Changes to an antibody Fv modelled against a TIGR02450 family Trp-rich protein

A tryptophan next to the C terminus marked the binding site on the target, a TIGR02450 family Trp-rich protein from Burkholderiaceae. The sequence used may represent a single domain. All structures and binding outcomes described here were computational estimates, and none was measured.

Target sequence: MPQDQNFVDVKKLHHSKWTAVTPIERQKHFMVVQVIVPEDGSPIRQVVIEAVLTRQQKTIEWRSLKSREHWRSGWS

Starting Fv: VH: EVQLQQSGAELVRPGALVKLSCKASGFNFSESFIHWVKQRPEQGLEWIGWIFPLDNDAIYDPRFRGKASITADTSSNTAYLQLSSLTSEDAAVYYCATELISEDDFNLYWGQGTTLTVSA VL: DIQMTQSPSSLFASLGGKVTITCKASQDIKGNLAWFQHKPGKGPRLLIHYASNLQPGIPSRFSGSGSGRDYSFSISNLEPEDIATYYCLQLKLPWTFGGGTKLEIK

In silico complex, binder last:
């Protein structure tokens, strides 16, 4: 069915490994270093990912990891 | 069991070049992070830089650019530190170390060190 | 760079006694601090990470505490095997180390 998407298990987001399809500024390999849990009990929406070589972090919508245009699952 | 086995002691002359090795076992070397650290009695411990072996891509402390070159060979699970244009200031014990992070655990494993002597 | 000031540089203590070593960072490191033991002829050994988390297999007589810029490390009930040099390491890049504390036991 959605064969053009990565499978993302929300329960396994923490420390999941990702590879950017189009690396920018030596930022090719990433790890989810924080899952942002809303205090009000709302569903998880955002995570913090870290470029492992540079240790630069950014907050993204976890659903964006489904895009095979931008991400590969694992480090490759 | 996680191990970092470093190459043996080196005695070299000023101006020479040396390549030190750090062989890893017991963990996924390609997806690890290998640090190199210099130890001298009066200067203490100094971080040289680190490498991500999957990409063979390294970052250095500015004080070691031009002096140190860090590489990795994923086929042999070995990281290397190359030091060029050796002087007496390069005589030290050199360590490799790896950070291993899991969901519930953090560890920092060190090699046994390699002594580098630079003779006049 | 984050500077680490470790005190004292050397200690003399008695078996069964207690020692305390401190490290002060030049800025807030948010608990990103490790303590390790180094004995001659051996590789360093991690004792404590994130300021207070004792590593598996390390005796409970080792402890660490602190936050912000100020961190402490203690060994109680000293044993002969504790003769070593102890260092703090702040884990943000670039890594920086305390100057070390050489522990001698009489």

Numbering ran sequentially along each chain rather than following an antibody scheme. Binder residues are marked VH or VL, and unmarked residues belong to the target. Each mutant was built from and compared with the template, the best design up to that point.

In the starting model, Trp75 lay in a loop and was contacted by VH Glu31, VH Phe52 and VH Leu54. The latter two also lay against the strand residue His29, which was hydrogen bonded to VH Asp55. The loop from Val52 to Thr54 met VH Phe33, VH Trp50, VH Phe52 and VH Ile59. Salt bridges joined Lys17 to VH Glu31, Arg26 to VH Asp57, and Arg55 to VH Glu99. The light chain reached Arg55 through VL Leu91 and VL Leu93.

1. VH D57I + VH S102F + VL L91Y was predicted to leave binding essentially unchanged. In CDR-H2, VH Ile57 still lay against Leu53 but could not form the aspartate's salt bridge with Arg26, and the neighbouring backbone hydrogen bond from VH Ala58 to Arg26 also disappeared, as did the contact of VH Ile59 with Leu53. VH Phe102 found no stable partner, and VL Tyr91 lost the backbone hydrogen bond to Arg55. The contacts did not explain why these losses were tolerated. The template was kept.

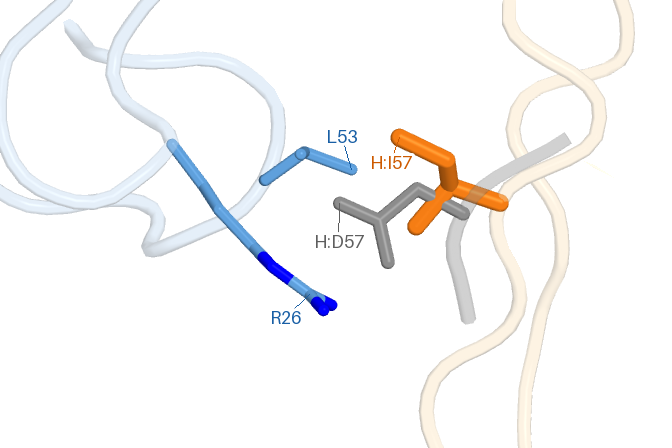
VH D57I beside target Arg26 and Leu53, with the old side chain in gray, the new one in orange and target residues in blue. Here and below, any dashes link polar atoms that lie close in one sampled model; the text counts only contacts that most of the models share.

2. The binder bearing VH F52G + VH D55P + VH A58P + VL L93I fell far short of the template in predicted binding. No reliable complex was obtained. Glycine removed the ring that had touched His29, Val52 and Trp75, while the prolines replaced residues hydrogen bonded to His29 and Arg26. Together these changes may have distorted CDR-H2, obscuring any effect of the CDR-L3 change beside Arg55.

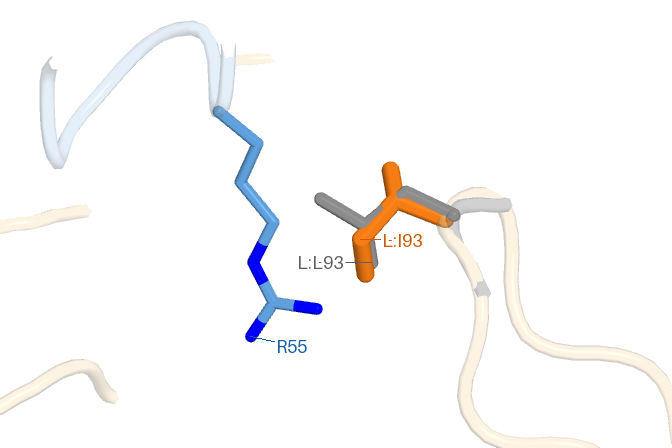
VL L93I near target Arg55, with the mutant superimposed on the template's pose.

3. For the VH E99I + VH S102L + VL L93S mutant, predicted affinity fell relative to the template. Its position on the target was uncertain. Isoleucine removed the CDR-H3 carboxylate paired with Arg55, and serine shortened the VL side chain resting on the same arginine. Losing both partners was a plausible cause, although the VH Ser102 change near His15 could also have contributed.

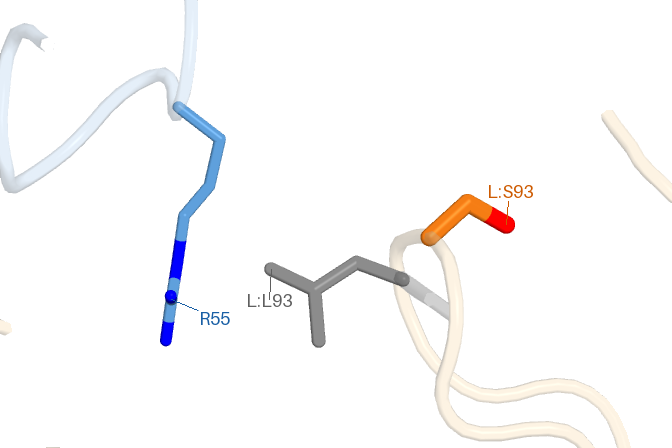
VL L93S beside target Arg55.

4. In the model, the VH L54Y + VH E99W + VL L93H mutant seemed to bind much less strongly than the template. It could not be placed with confidence. The Arg55 salt bridge again lost its acid, and rings replaced the leucines lying against Arg55 and against His29 and Trp75. Crowding and an unpaired arginine were both possible explanations.

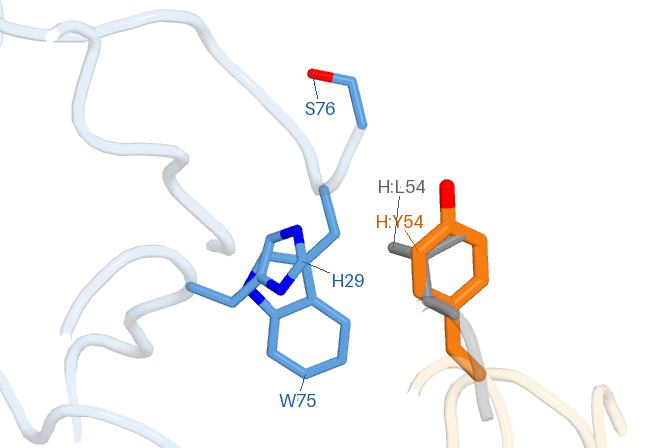
VH L54Y with target His29, Trp75 and Ser76.

5. For VH L54Y alone, the model expected binding to fall. No dependable pose emerged. The original leucine had offered a nonpolar surface to His29 and Trp75, and the tyrosine's hydroxyl or its shape may have suited that spot poorly. The decline was smaller than in mutant 4, suggesting that the other two changes there had added to the cost.

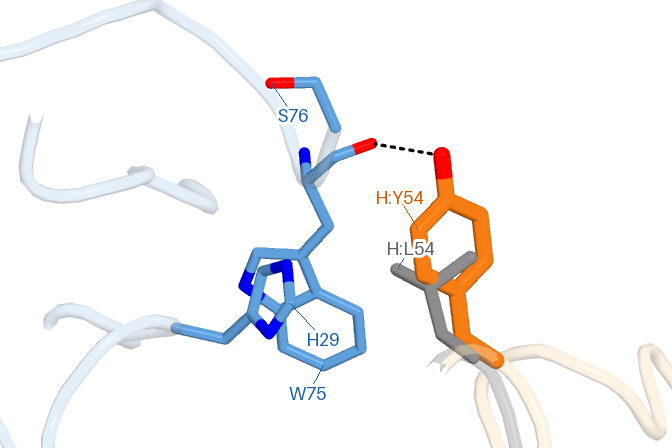
VH L54Y, as a single change, near target His29, Trp75 and Ser76.

6. After VH F33L + VH W50R + VH I59R, the binder was predicted to bind far more loosely. The complex was poorly defined. VH Phe33 had contacted Val52, VH Trp50 had covered Leu53 and Arg55, and VH Ile59 had met Leu53 and Thr54. The two arginines brought positive charge to a largely nonpolar patch flanked by Arg26 and Arg55, which was probably unfavourable.

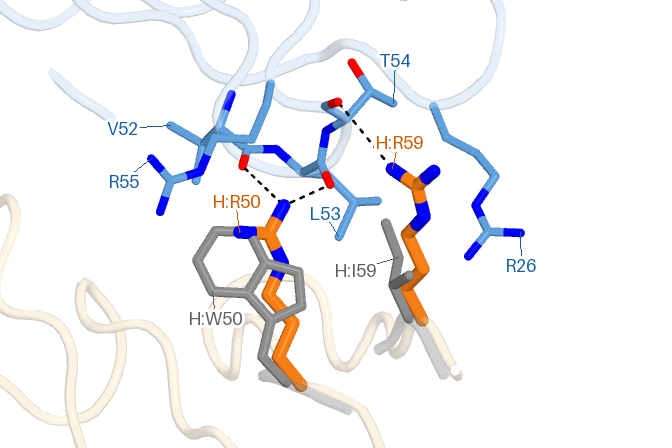
VH W50R and VH I59R facing target Arg26, Val52, Leu53, Thr54 and Arg55.

7. VH F33L + VH L54W + VH I101T strengthened predicted binding. VH Leu33 retained the contact with Val52, VH Trp54 lay against His29 and Trp75 as the leucine had, and VH Thr101 only grazed His15, like its predecessor. With the partners unaltered, the source of the gain was unclear. The result did suggest that bulk alone had not been the problem with VH Tyr54, and that VH Leu33 was an unlikely cause of the drop in mutant 6. This mutant became the template.

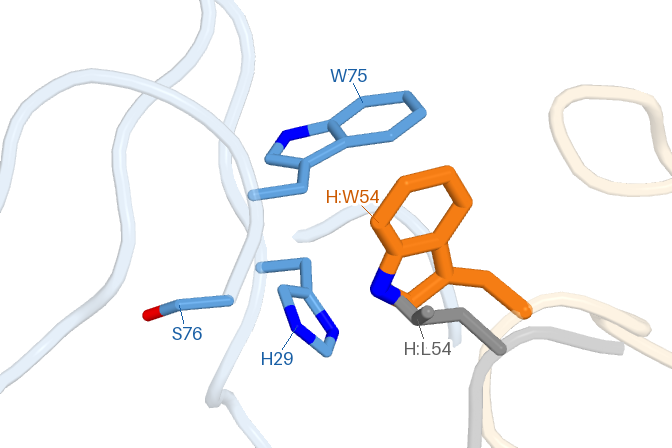
VH L54W beside target His29, Trp75 and Ser76.

8. The binder bearing VH F52Y + VH D57P + VL L93Y greatly underperformed the template in the prediction. No convincing pose was found. VH Tyr52 added a hydroxyl to a ring surrounded by His29, Val52 and Trp75, proline removed the salt bridge to Arg26, and VL Tyr93 put a larger group beside Arg55. Because mutant 1 had tolerated losing that salt bridge, backbone strain or crowding seemed likelier causes.

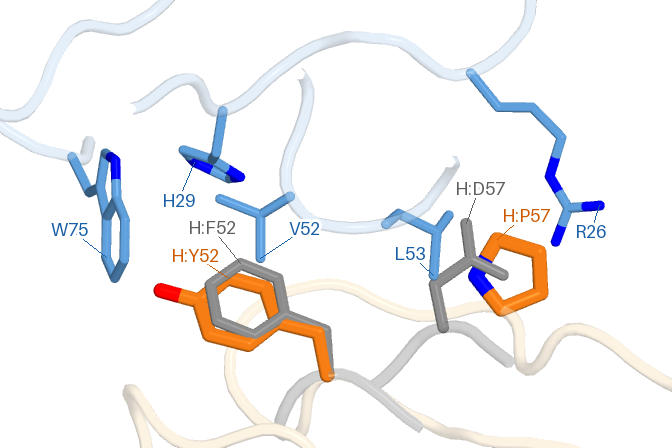
VH F52Y and VH D57P with target Arg26, His29, Val52, Leu53 and Trp75, the mutant being superimposed on the template's pose.

9. For the VH E31D + VH L33F + VH D104H + VL L91F mutant, computed affinity fell sharply. The model gave no trustworthy placement. In CDR-H1, the shorter aspartate may have been unable to reach Lys17 and Trp75 as the glutamate had, and phenylalanine was restored opposite Val52. VH Asp104 and VL Leu91 had made little or no contact in the template, so the larger residues there may have acted indirectly.

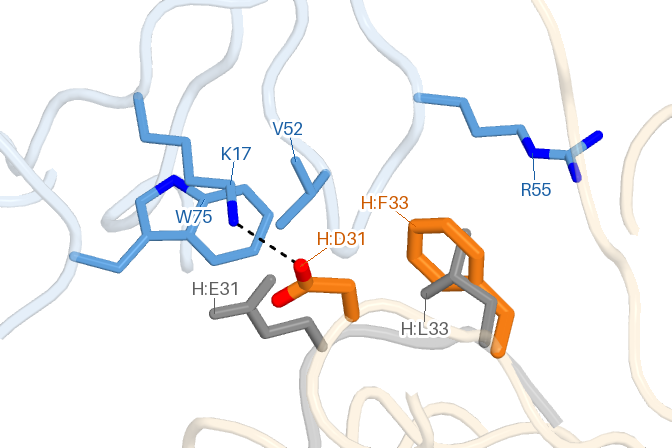
VH E31D and VH L33F with target Lys17, Val52, Arg55 and Trp75.

10. In the model, the VH W54I mutant appeared to bind more strongly than the template. Isoleucine kept the contact with His29 but, in this structure, gave up the one with Trp75. The gain belonged to this single change, yet no new contact accounted for it. A compact nonpolar side chain may simply have been easier to accommodate than the indole. The change was carried forward.

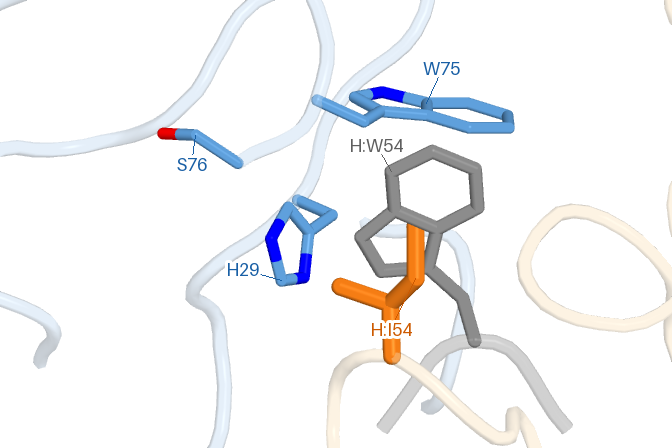
VH W54I beside target His29, Trp75 and Ser76.

11. For VH L33Q + VH A58P + VH T101D + VH D104S, the model expected binding to fall steeply. The pose was unresolved. Glutamine placed a polar amide against Val52, and proline constrained a backbone that had been hydrogen bonded to Arg26. The two CDR-H3 residues had only brushed Met31 and His15, making the first two changes the more obvious suspects, though neither was isolated.

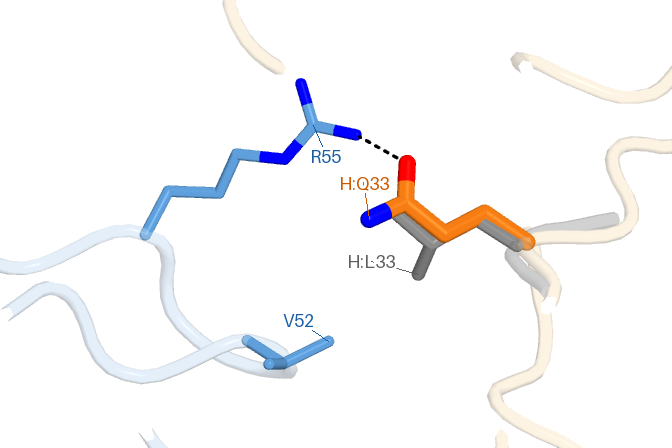
VH L33Q near target Val52 and Arg55.

12. After VH D55E + VH S102G + VH D104S, the binder was predicted to bind more tightly. VH Glu55 kept the hydrogen bond to His29, also reached its backbone, and rested against that residue, presumably thanks to the extra methylene. VH Gly102 gained a backbone hydrogen bond to His15, while VH Ser104 made no lasting contact. Either set of new contacts could have helped. All three changes entered the template.

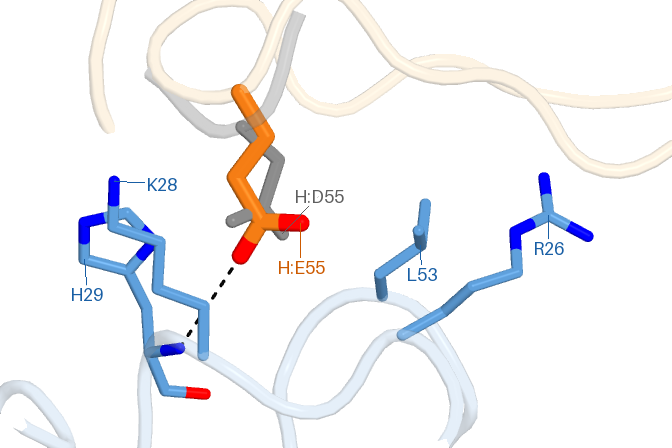
VH D55E with target Arg26, Lys28, His29 and Leu53.

13. VH E31V + VH W50E + VH D57Y + VH E99Q greatly weakened predicted binding. The Fv adopted a different pose, without its original salt bridges to Lys17, Arg26 and Arg55. VH Val31 lay against Trp75 and Ser76, VH Tyr57 against Leu53, and VH Gln99 hydrogen bonded to His15 and Lys17. VH Glu50 paired with Arg55 but lost the tryptophan's packing and its hydrogen bond to the Leu53 backbone. The new contacts apparently did not make up for the old.

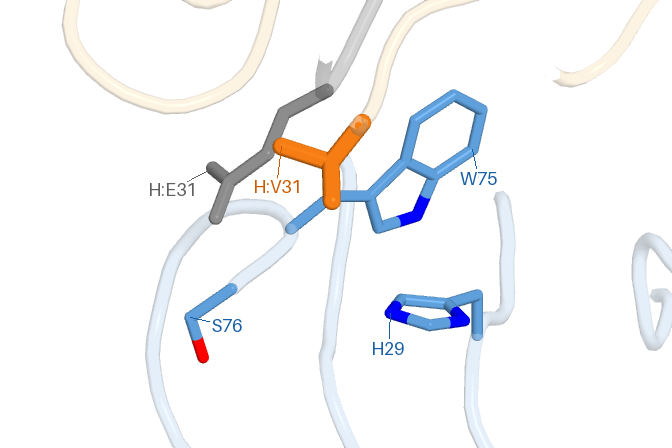
VH E31V near target His29, Trp75 and Ser76, with the template superimposed on the mutant's pose.

14. The binder bearing VH L33P + VH I54T + VH T101G was computed to perform far below the template. VH Pro33 left Val52, and VH Thr54 had no stable partner, whereas the template's isoleucine by now touched both His29 and Trp75. The pose shifted, and VH Glu31 lost Lys17 and Trp75. New contacts included VH Gly101 with Lys17, VH Glu55 with Lys28, and VH Trp50 with Val52 and Trp75. Trimming the nonpolar side chains may have let the Fv slide into a poorer fit.

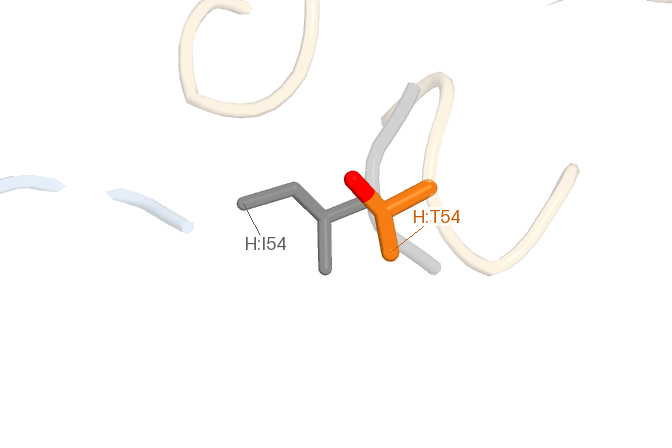
VH I54T, with the template superimposed on the mutant's pose and no target residue near enough to be drawn.

15. For the VH F52L + VH T101L + VH E103S + VL L93V mutant, predicted affinity rose. VH Leu52 kept Val52 and exchanged His29 and Trp75 for Leu53, which VH Glu55 now also touched. VH Leu101 settled against Val52 and Trp75, where threonine had made only glancing contact with Met31 and Trp75. VH Ser103 stayed peripheral, and VL Val93 largely withdrew from Arg55. The two leucines may have covered the nonpolar patch better together. This mutant became the template.

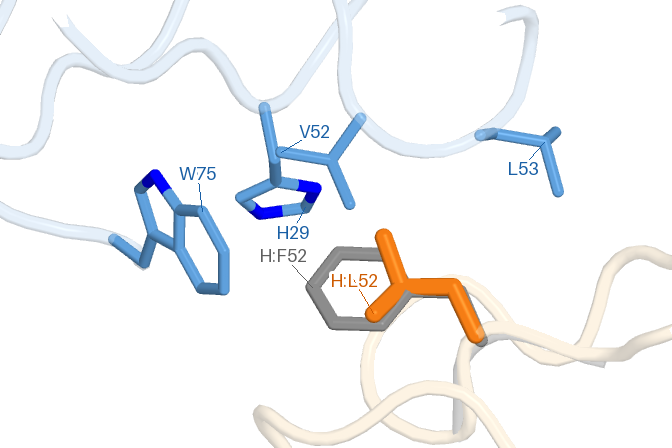
VH F52L with target His29, Val52, Leu53 and Trp75.

16. In the model, the VH L33A + VH E55D + VH L101I + VH S104N mutant seemed to bind far less strongly than the template. Alanine no longer reached Val52, and VH Asp55 kept a hydrogen bond to His29 but lost its backbone and Leu53. VH Ile101 added Met31 to its partners, VH Asn104 hydrogen bonded to His15, and a little packing was gained elsewhere. These additions apparently could not offset the shortening of two central side chains.

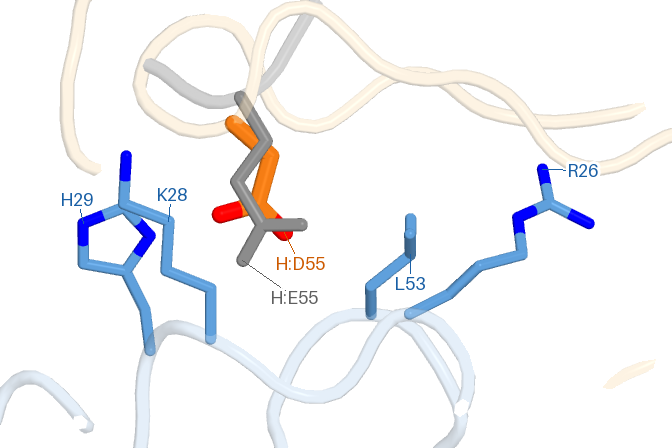
VH E55D with target Arg26, Lys28, His29 and Leu53.

17. For VH I54N, the model expected binding to decline. Asparagine scarcely touched His29 and Trp75, and neighbouring VH Glu55 traded its contact with Leu53 for one with Lys28. Alongside the results for tyrosine, tryptophan and isoleucine, this single change suggested that the spot preferred a hydrophobic side chain without a polar tip.

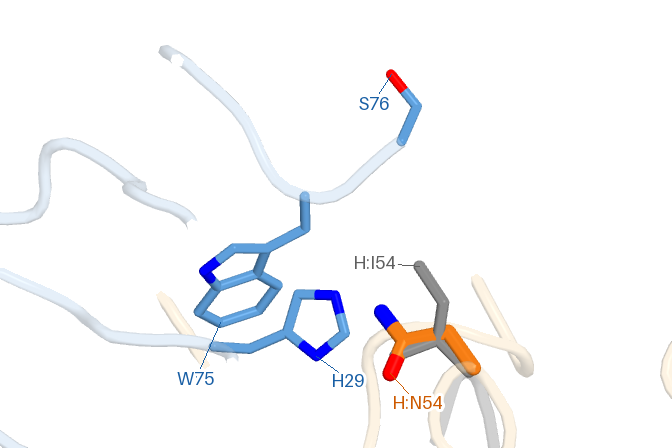
VH I54N beside target His29, Trp75 and Ser76.

18. After VH L52F + VH D57E + VH G102K, the binder was predicted to bind more loosely. VH Phe52 regained His29 and Trp75, but both it and VH Glu55 lost Leu53. VH Glu57 preserved the Arg26 salt bridge, and VH Lys102 only skimmed His15. The contacts offered no clear explanation, although weaker coverage of Leu53 or added positive charge near a basic surface could have contributed.

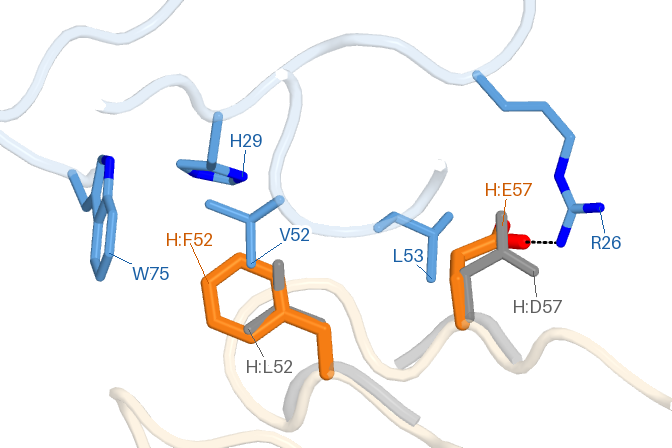
VH L52F and VH D57E with target Arg26, His29, Val52, Leu53 and Trp75.

Mutant 15 was the best design overall, with a confidently modelled interface and far stronger predicted binding than the starting Fv. It carried VH F33L + VH F52L + VH L54I + VH D55E + VH I101L + VH S102G + VH E103S + VH D104S + VL L93V.

Final Fv: VH: EVQLQQSGAELVRPGALVKLSCKASGFNFSESLIHWVKQRPEQGLEWIGWILPIENDAIYDPRFRGKASITADTSSNTAYLQLSSLTSEDAAVYYCATELLGSSDFNLYWGQGTTLTVSA VL: DIQMTQSPSSLFASLGGKVTITCKASQDIKGNLAWFQHKPGKGPRLLIHYASNLQPGIPSRFSGSGSGRDYSFSISNLEPEDIATYYCLQLKVPWTFGGGTKLEIK

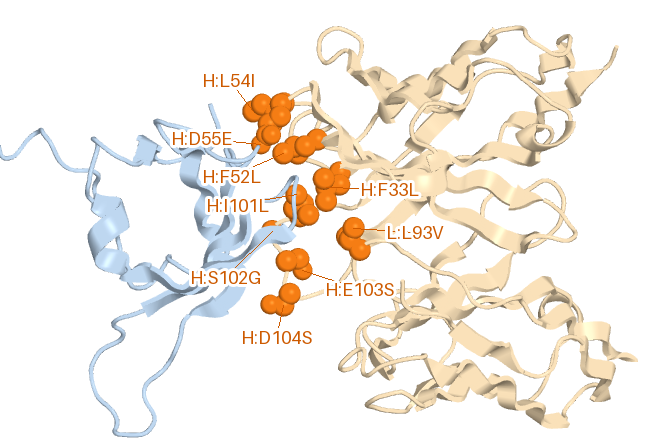
The final complex, with the target in pale blue, the binder in pale orange and side chains differing from the start as orange spheres.

The predictions favoured a heavy-chain interface with medium-sized aliphatic side chains over His29, Val52, Leu53 and Trp75, supplied by VH Leu33, VH Leu52, VH Ile54 and VH Leu101. VH Trp50 and VH Ile59 completed the cover of Leu53. VH Glu55 was long enough to engage the His29 backbone, and VH Glu31, VH Asp57 and VH Glu99 paired with Lys17, Arg26 and Arg55, although the Arg26 pair was dispensable in one mutant. Only the preference at VH position 54 was established by single changes, and the rest was inferred from combinations. The predictions disfavoured mutants with small or polar residues at VH positions 33 and 54, prolines in CDR-H1 or CDR-H2, added positive charge, or replacement of VH Trp50 or VH Glu99.